# A minibinder against a DUF4325 domain-containing protein

The target is a DUF4325 domain-containing protein from the bacterial candidate phyla, and the sequence used here may represent a single domain of it.

Target sequence: MKTIKLIHFGKNLVSRPIAKQVFLAAEVNKFEVMFDCKGVEFMSSSFADELFAKGKDRFGKKFKITNLNNQPLLVEIIKQSFITRDKFTVV

The binding site combines loops with neighboring helices, and it mixes exposed hydrophobic side chains with polar groups. The starting design is a minibinder of 87 residues.

Starting binder sequence: SLRERKRKELLEEAIKIEERAKKEGSEELAEAAREIREALEKGPKAAIKAAKKIARGIKYAPGDELVKVDDEFISLLVKVYKLQGLN

Here is the predicted structure of the unmutated complex.
Amino acid sequence: MKTIKLIHFGKNLVSRPIAKQVFLAAEVNKFEVMFDCKGVEFMSSSFADELFAKGKDRFGKKFKITNLNNQPLLVEIIKQSFITRDKFTVV
Amino acid sequence: SLRERKRKELLEEAIKIEERAKKEGSEELAEAAREIREALEKGPKAAIKAAKKIARGIKYAPGDELVKVDDEFISLLVKVYKLQGLN
Repeated sequence: MKTIKLIHFGKNLVSRPIAKQVFLAAEVNKFEVMFDCKGVEFMSSSFADELFAKGKDRFGKKFKITNLNNQPLLVEIIKQSFITRDKFTVV
Repeated sequence: SLRERKRKELLEEAIKIEERAKKEGSEELAEAAREIREALEKGPKAAIKAAKKIARGIKYAPGDELVKVDDEFISLLVKVYKLQGLN
């Protein structure tokens, strides 16, 4: 499984354009990738939506997100991005 | 306790960021920093809740024209939220 190191795109991942660049890189492998969060300090809701929520919608949750140890805010934001999308598909 | 000592340290950081934001005329940042400062004054649980709320509300506008995300303030939010891991 290919690994995409998110730190290569910044420690504070806050923009949809950067998320789209990561999305294209993951799309090459049909989202059968591991997103490595080592060194990443923050991620906006917009970034997580553009990458993880949309990736799950298009390809299913084939990807893994790793190295979230001691990053509880990243975990919270990522979890919320999936919940927000599920609300659009549930009554 | 370690969590209370860290809370007091983060309160000082929040005060400095609020003061800087006011001097720079950054009204949105000043209000966000004030909210974290007030929550830190109340206690660690209030601060953790406020940090989560504010962090979840950090959004770029459609088209990502909003580029003035303050790195010091983001760092503060991350540290405040980590209070939940201290004793």

The binder meets this site with helix 3, helix 4 and the loop between them. Helix 3 lies against target F42, S45, L73, E76 and Q80. The loop covers target F42 and the stretch from V14 to P17, while helix 4 reaches target N12, F42, P72 and L73.

All structures and outcomes here are computed predictions, with no experiment behind them. Each mutant is made from the baseline, meaning the best binder so far, and is compared with it.

## The binder's loop and its flanking helices

Y60L, in the binder's loop, is expected to hurt binding. The original tyrosine rests against target V14 and S15, whereas the leucine mutant cannot be placed reliably on the target. A branched aliphatic side chain may be a poor substitute for a flat ring here, but without a dependable structure this is conjecture. The starting design remains the baseline.

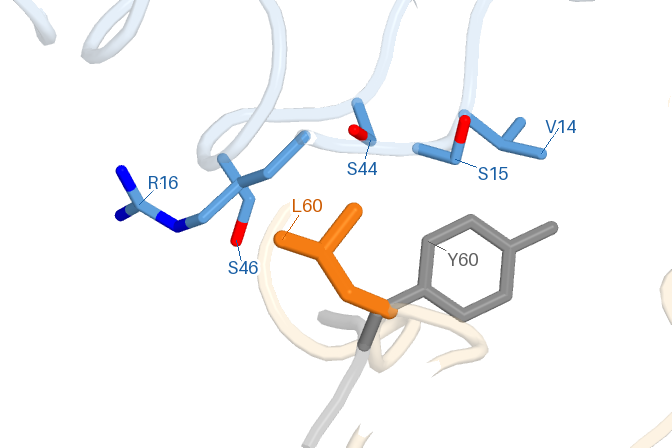
Y60L is shown beside target V14, S15, R16, S44 and S46, with the old side chain in gray, the new one in orange and target residues in blue. These views use one predicted model apiece and draw its polar contacts as dashes; the text counts only contacts that most of the models share.

With D71H, I74W and Q84Y together in helix 4, predicted affinity decreases. In the baseline, binder D71 hydrogen-bonds to target N12, binder I74 lies against target F42, and binder Q84 only grazes target P72. The mutant's binding geometry is uncertain. Altering a hydrogen-bond acceptor or crowding the surface with rings could each be costly, so no single mutation can be blamed, and none is kept.

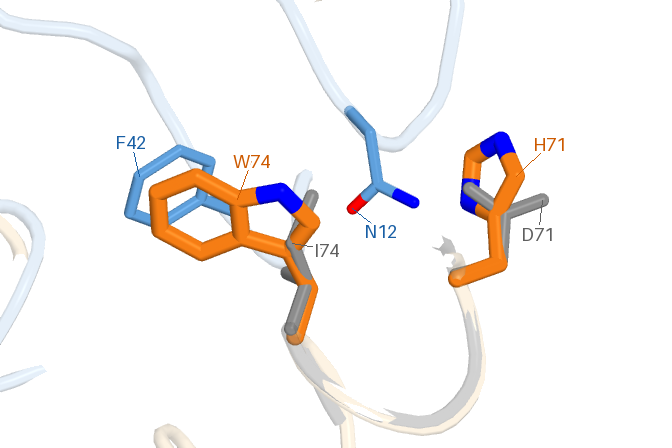
I74W and D71H are shown near target N12 and F42, with the mutant laid onto the baseline's pose.

R56S, in helix 3, is computed to be unfavorable. The arginine both touches and hydrogen-bonds to target Q80, and its backbone forms a hydrogen bond to target S45. Serine has a much shorter reach, but the prediction gives no trustworthy arrangement in which to see what is lost. The binder keeps R56.

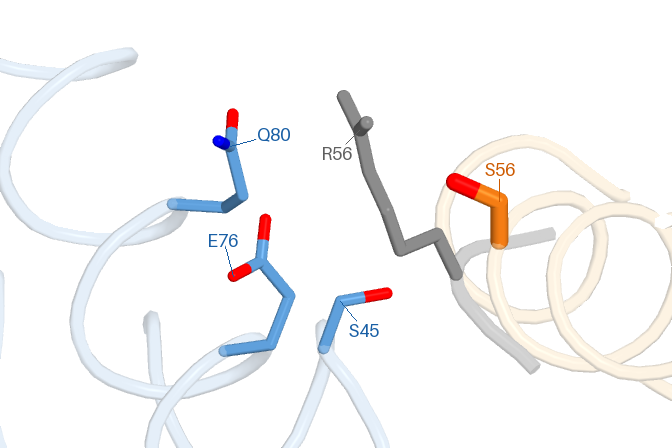
R56S is shown with target S45, E76 and Q80.

## Around target P72 and F42

The modelled interaction gets weaker with K82Q in helix 4. The baseline lysine leans on target P72, presumably through the hydrocarbon part of its side chain. Glutamine shortens that segment and removes the positive charge. Either change might matter, since the mutant has no well-defined position on the target, and it is set aside.

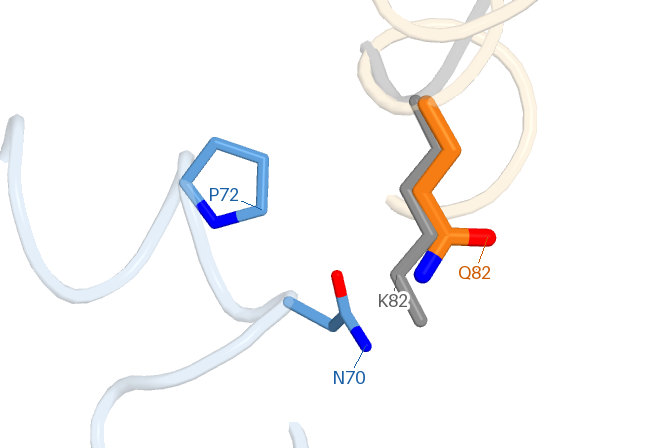
K82Q is shown near target N70 and P72, with the mutant superimposed on the baseline's pose.

K82E, at the same position, is also expected to hurt. Glutamate reverses the charge of the side chain lying on target P72, and again the complex is too uncertain to read. Because neutral glutamine is unfavorable too, the common cause is more plausibly the loss of something lysine supplies than the arrival of a negative charge. Binder K82 stays.

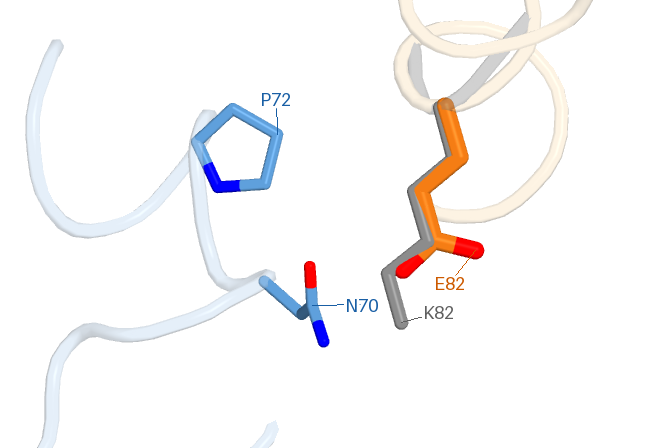
K82E is shown near target N70 and P72, with the mutant overlaid on the baseline's pose.

Predicted affinity decreases with I58L in the loop. The isoleucine sits against the ring of target F42, while no reliable placement emerges for the mutant. Leucine has the same size and similar hydrophobicity but branches one carbon farther from the backbone, which suggests that shape matters at this position. The mutation is not kept.

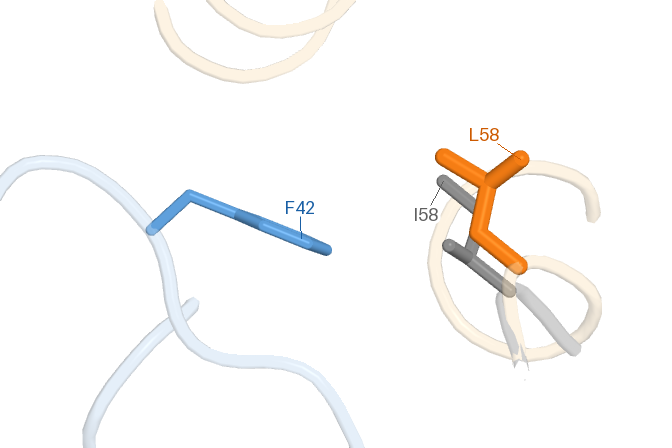
I58L is shown beside target F42.

## Helix 3 and the surface near target E76 and Q80

R56N leaves predicted affinity about the same. Asparagine preserves the backbone hydrogen bond to target S45 but gives up the arginine's hydrogen bond and packing with target Q80. Those side-chain contacts therefore appear dispensable, and their loss alone is unlikely to account for R56S. The contacts do not explain why asparagine is tolerated better than serine. The baseline is unchanged.

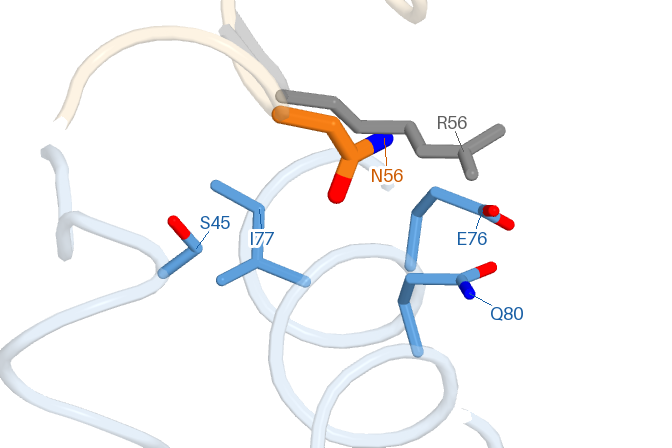
R56N is shown with target S45, E76, I77 and Q80.

The combination of K52R in helix 3, K59L in the loop and L77R in helix 4 is computed to be unfavorable. Beforehand, binder K52 lies against target E76, binder K59 has no persistent partner, and binder L77 just brushes target L73. The mutant does not settle into a credible complex. Placing a charge near the target's leucine is one possible cost, but the mutations cannot be separated, and all are dropped.

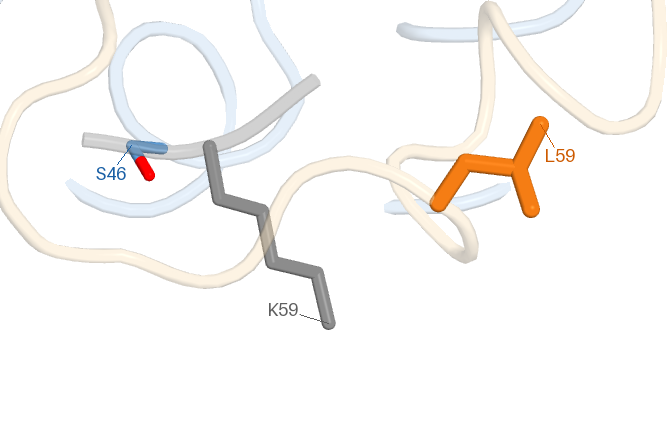
K59L is shown near target S46, with the mutant laid onto the baseline's pose.

## Helix 4 and the target stretch from N70 to L73

Y81W, in helix 4, makes the modelled interaction weaker. The tyrosine covers target P72 and L73, nonpolar residues that suit an aromatic ring. Tryptophan is also aromatic, but its larger ring system may fit this surface less well. The mutant's placement is too doubtful to confirm that, and tyrosine is retained.

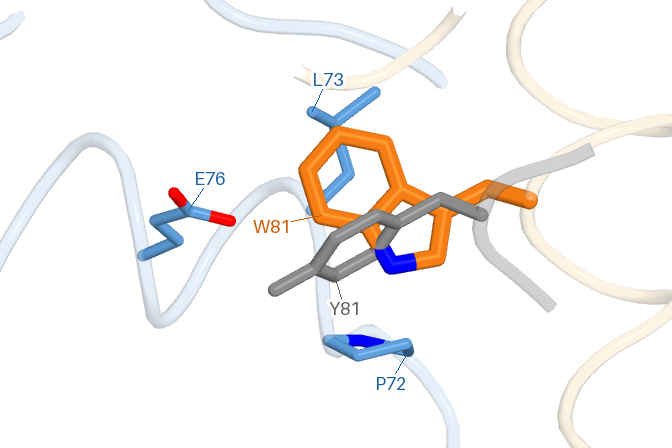
Y81W is shown with target P72, L73 and E76.

Y81F is likewise expected to hurt. Phenylalanine keeps the ring that meets target P72 and L73 and lacks only the hydroxyl, yet no dependable binding mode is found. The hydroxyl may therefore contribute, although the baseline shows no hydrogen bond from it to the target that would explain why. Binder Y81 again stays.

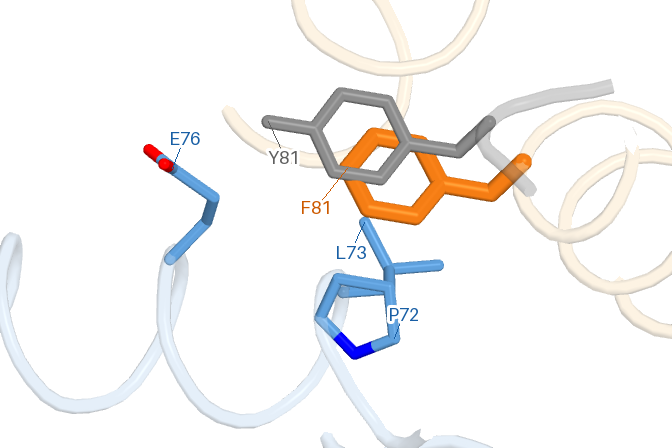
Y81F is shown beside target P72, L73 and E76.

With G85L, near the end of helix 4, predicted affinity increases. Glycine makes no lasting contact with the target, whereas leucine reaches target N70 and P72. It lies about a helical turn beyond binder Y81 and K82, so it probably extends their nonpolar patch around the target's proline. Leucine also favors a helix more than glycine does, which may contribute. This mutant becomes the baseline.

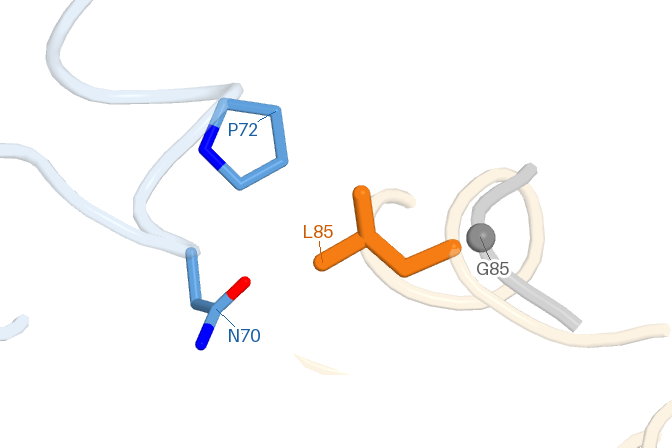
G85L is shown with target N70 and P72.

## The target helix from P72 to Q80

K52W, in helix 3, makes the modelled interaction much stronger. Lysine meets only target E76, while tryptophan spreads across target L73, E76, I77 and Q80. Its broad indole ring seems well suited to covering successive turns of this helix, including the hydrophobic leucine and isoleucine. A nearby glutamate evidently need not call for a positive partner.

Elsewhere, binder I74 gains contact with target N12, and binder R56 stops packing against target Q80. The baseline now carries K52W and G85L.

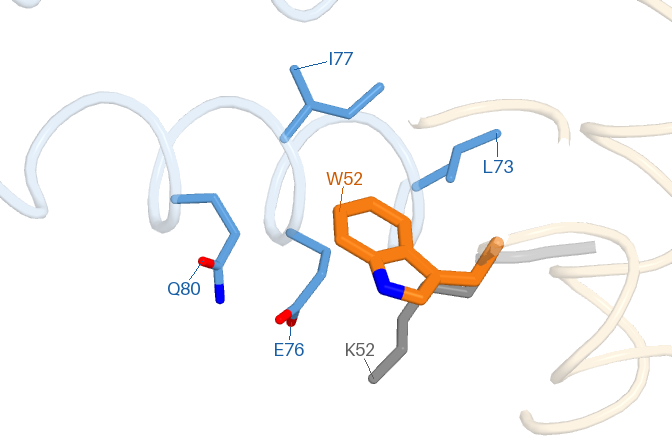
K52W is shown with target L73, E76, I77 and Q80.

A55L, a turn farther along helix 3, is computed to be strongly unfavorable. Alanine and leucine both contact target F42 and L73, so the identity of the partners does not explain the result. A reasonable inference is that the alanine's methyl group already fills the available space, and that extra bulk strains the fit without reaching anything new. Binder A55 is retained.

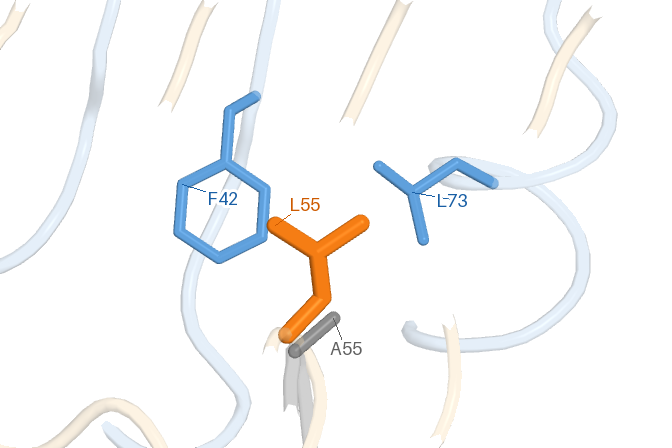
A55L is shown beside target F42 and L73.

Predicted affinity decreases sharply with Y81A in helix 4. Alanine still touches target L73 but loses the tyrosine's contact with target P72. The effects also spread: binder W52 loses target I77 and Q80, and binder L85 loses target P72. New contacts from binder Y60 to target V14 and from binder Q84 to target P72 do not compensate. The tyrosine at position 81 thus appears to help seat both binder helices, and it stays.

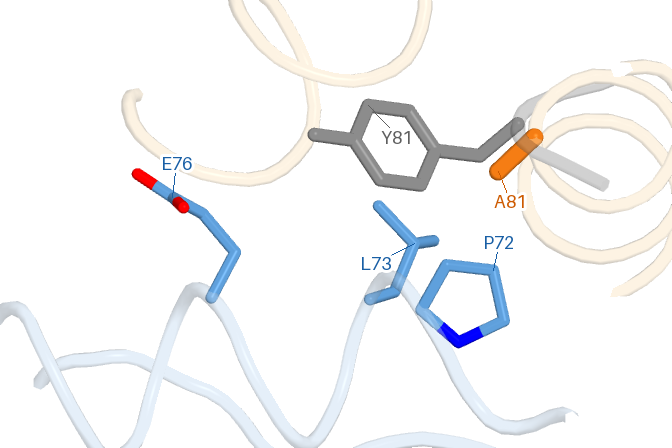
Y81A is shown with target P72, L73 and E76.

## The surfaces around target V14 and P72

R56I in helix 3, together with Y60G and A61G in the loop, is expected to help. In the current baseline, binder R56 makes only glancing contact with target S45, and isoleucine does the same. Binder Y60 by now only skims target R16 and S46, whereas the glycine replacing it forms a backbone-to-backbone hydrogen bond with target V14. Binder A61 has no consistent contact, and its replacement lightly touches target S15.

Glycine permits backbone conformations that other residues disfavor, so the loop may now approach closely enough to pair with the target's main chain. Leucine would offer no such freedom, consistent with the earlier Y60L result. Still, none of these mutations is tested alone, so the credit belongs to the set, and all three enter the baseline.

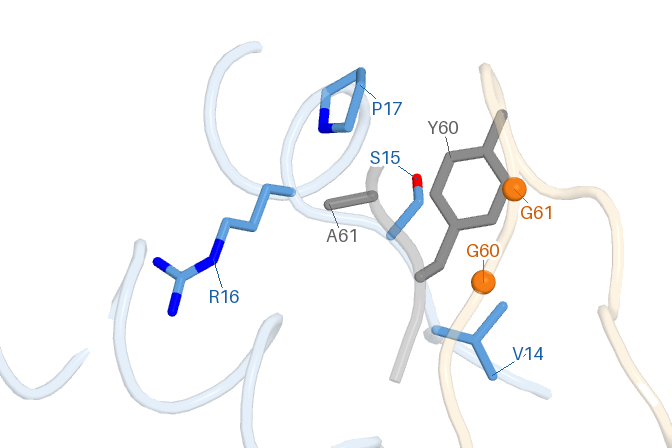
Y60G and A61G are shown with target V14, S15, R16 and P17.

With K82Y in helix 4, the modelled interaction gets much weaker. Lysine contacts target P72, while tyrosine touches target Q71, P72 and L73. Binder G60 also gains a main-chain hydrogen bond with target R16, but binder A55 loses its contact with target L73. The ring may disturb the close fit at the center of the interface. Alternatively, lysine's charge or flexible reach may matter, since glutamine and glutamate are also unfavorable here. Added contacts do not guarantee a better prediction, and the mutation is not kept.

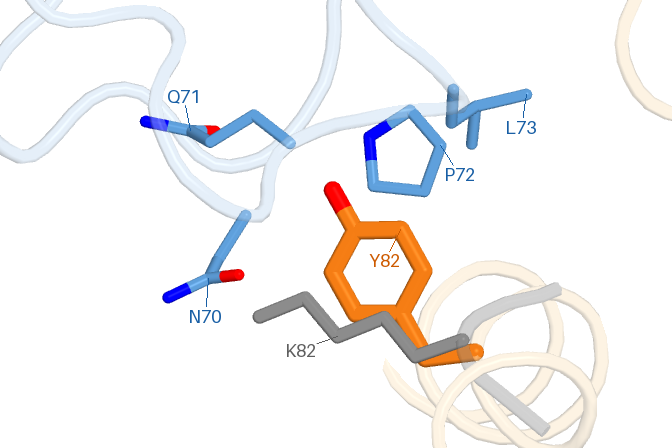
K82Y is shown with target N70, Q71, P72 and L73.

## The interface as a whole

The best design carries K52W, R56I, Y60G, A61G and G85L. Its predicted binding is far better than that of the starting design, and its interface is modelled with confidence.

Final binder sequence: SLRERKRKELLEEAIKIEERAKKEGSEELAEAAREIREALEKGPKAAIKAAWKIAIGIKGGPGDELVKVDDEFISLLVKVYKLQLLN

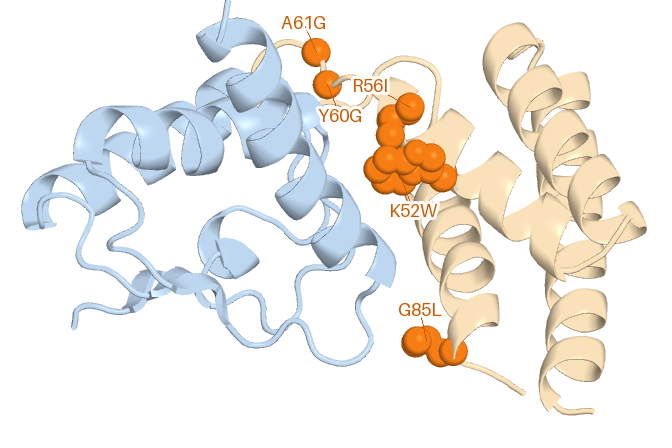
The whole final complex is shown with the target in pale blue, the binder in pale orange and the side chains that differ from the start as orange spheres.

The predictions favor a binder that covers the target's exposed nonpolar surface with closely fitted side chains. Tryptophan at binder position 52 spans the target helix from L73 to Q80, while a small alanine at 55 fits against target F42 and L73. Around target P72, the preferred binder residues are tyrosine at 81, lysine at 82 and leucine at 85. Binder I58 and I74 supply branched hydrophobic contacts to target F42.

At the target loop containing N12 and V14, the favored design adds hydrogen bonds. Binder D71 bonds to target N12, although its contribution is never isolated. Glycines at binder positions 60 and 61, introduced along with I56, accompany a backbone bond to target V14, against which binder L66 also rests.

The predictions argue against extra bulk at binder position 55, leucine at 58 or 60, and replacing binder Y81 or K82. Even conservative exchanges such as I58L and Y81F are expected to hurt. Larger hydrophobic side chains are favored where they reach additional target surface while leaving the central fit intact, as at binder positions 52 and 85.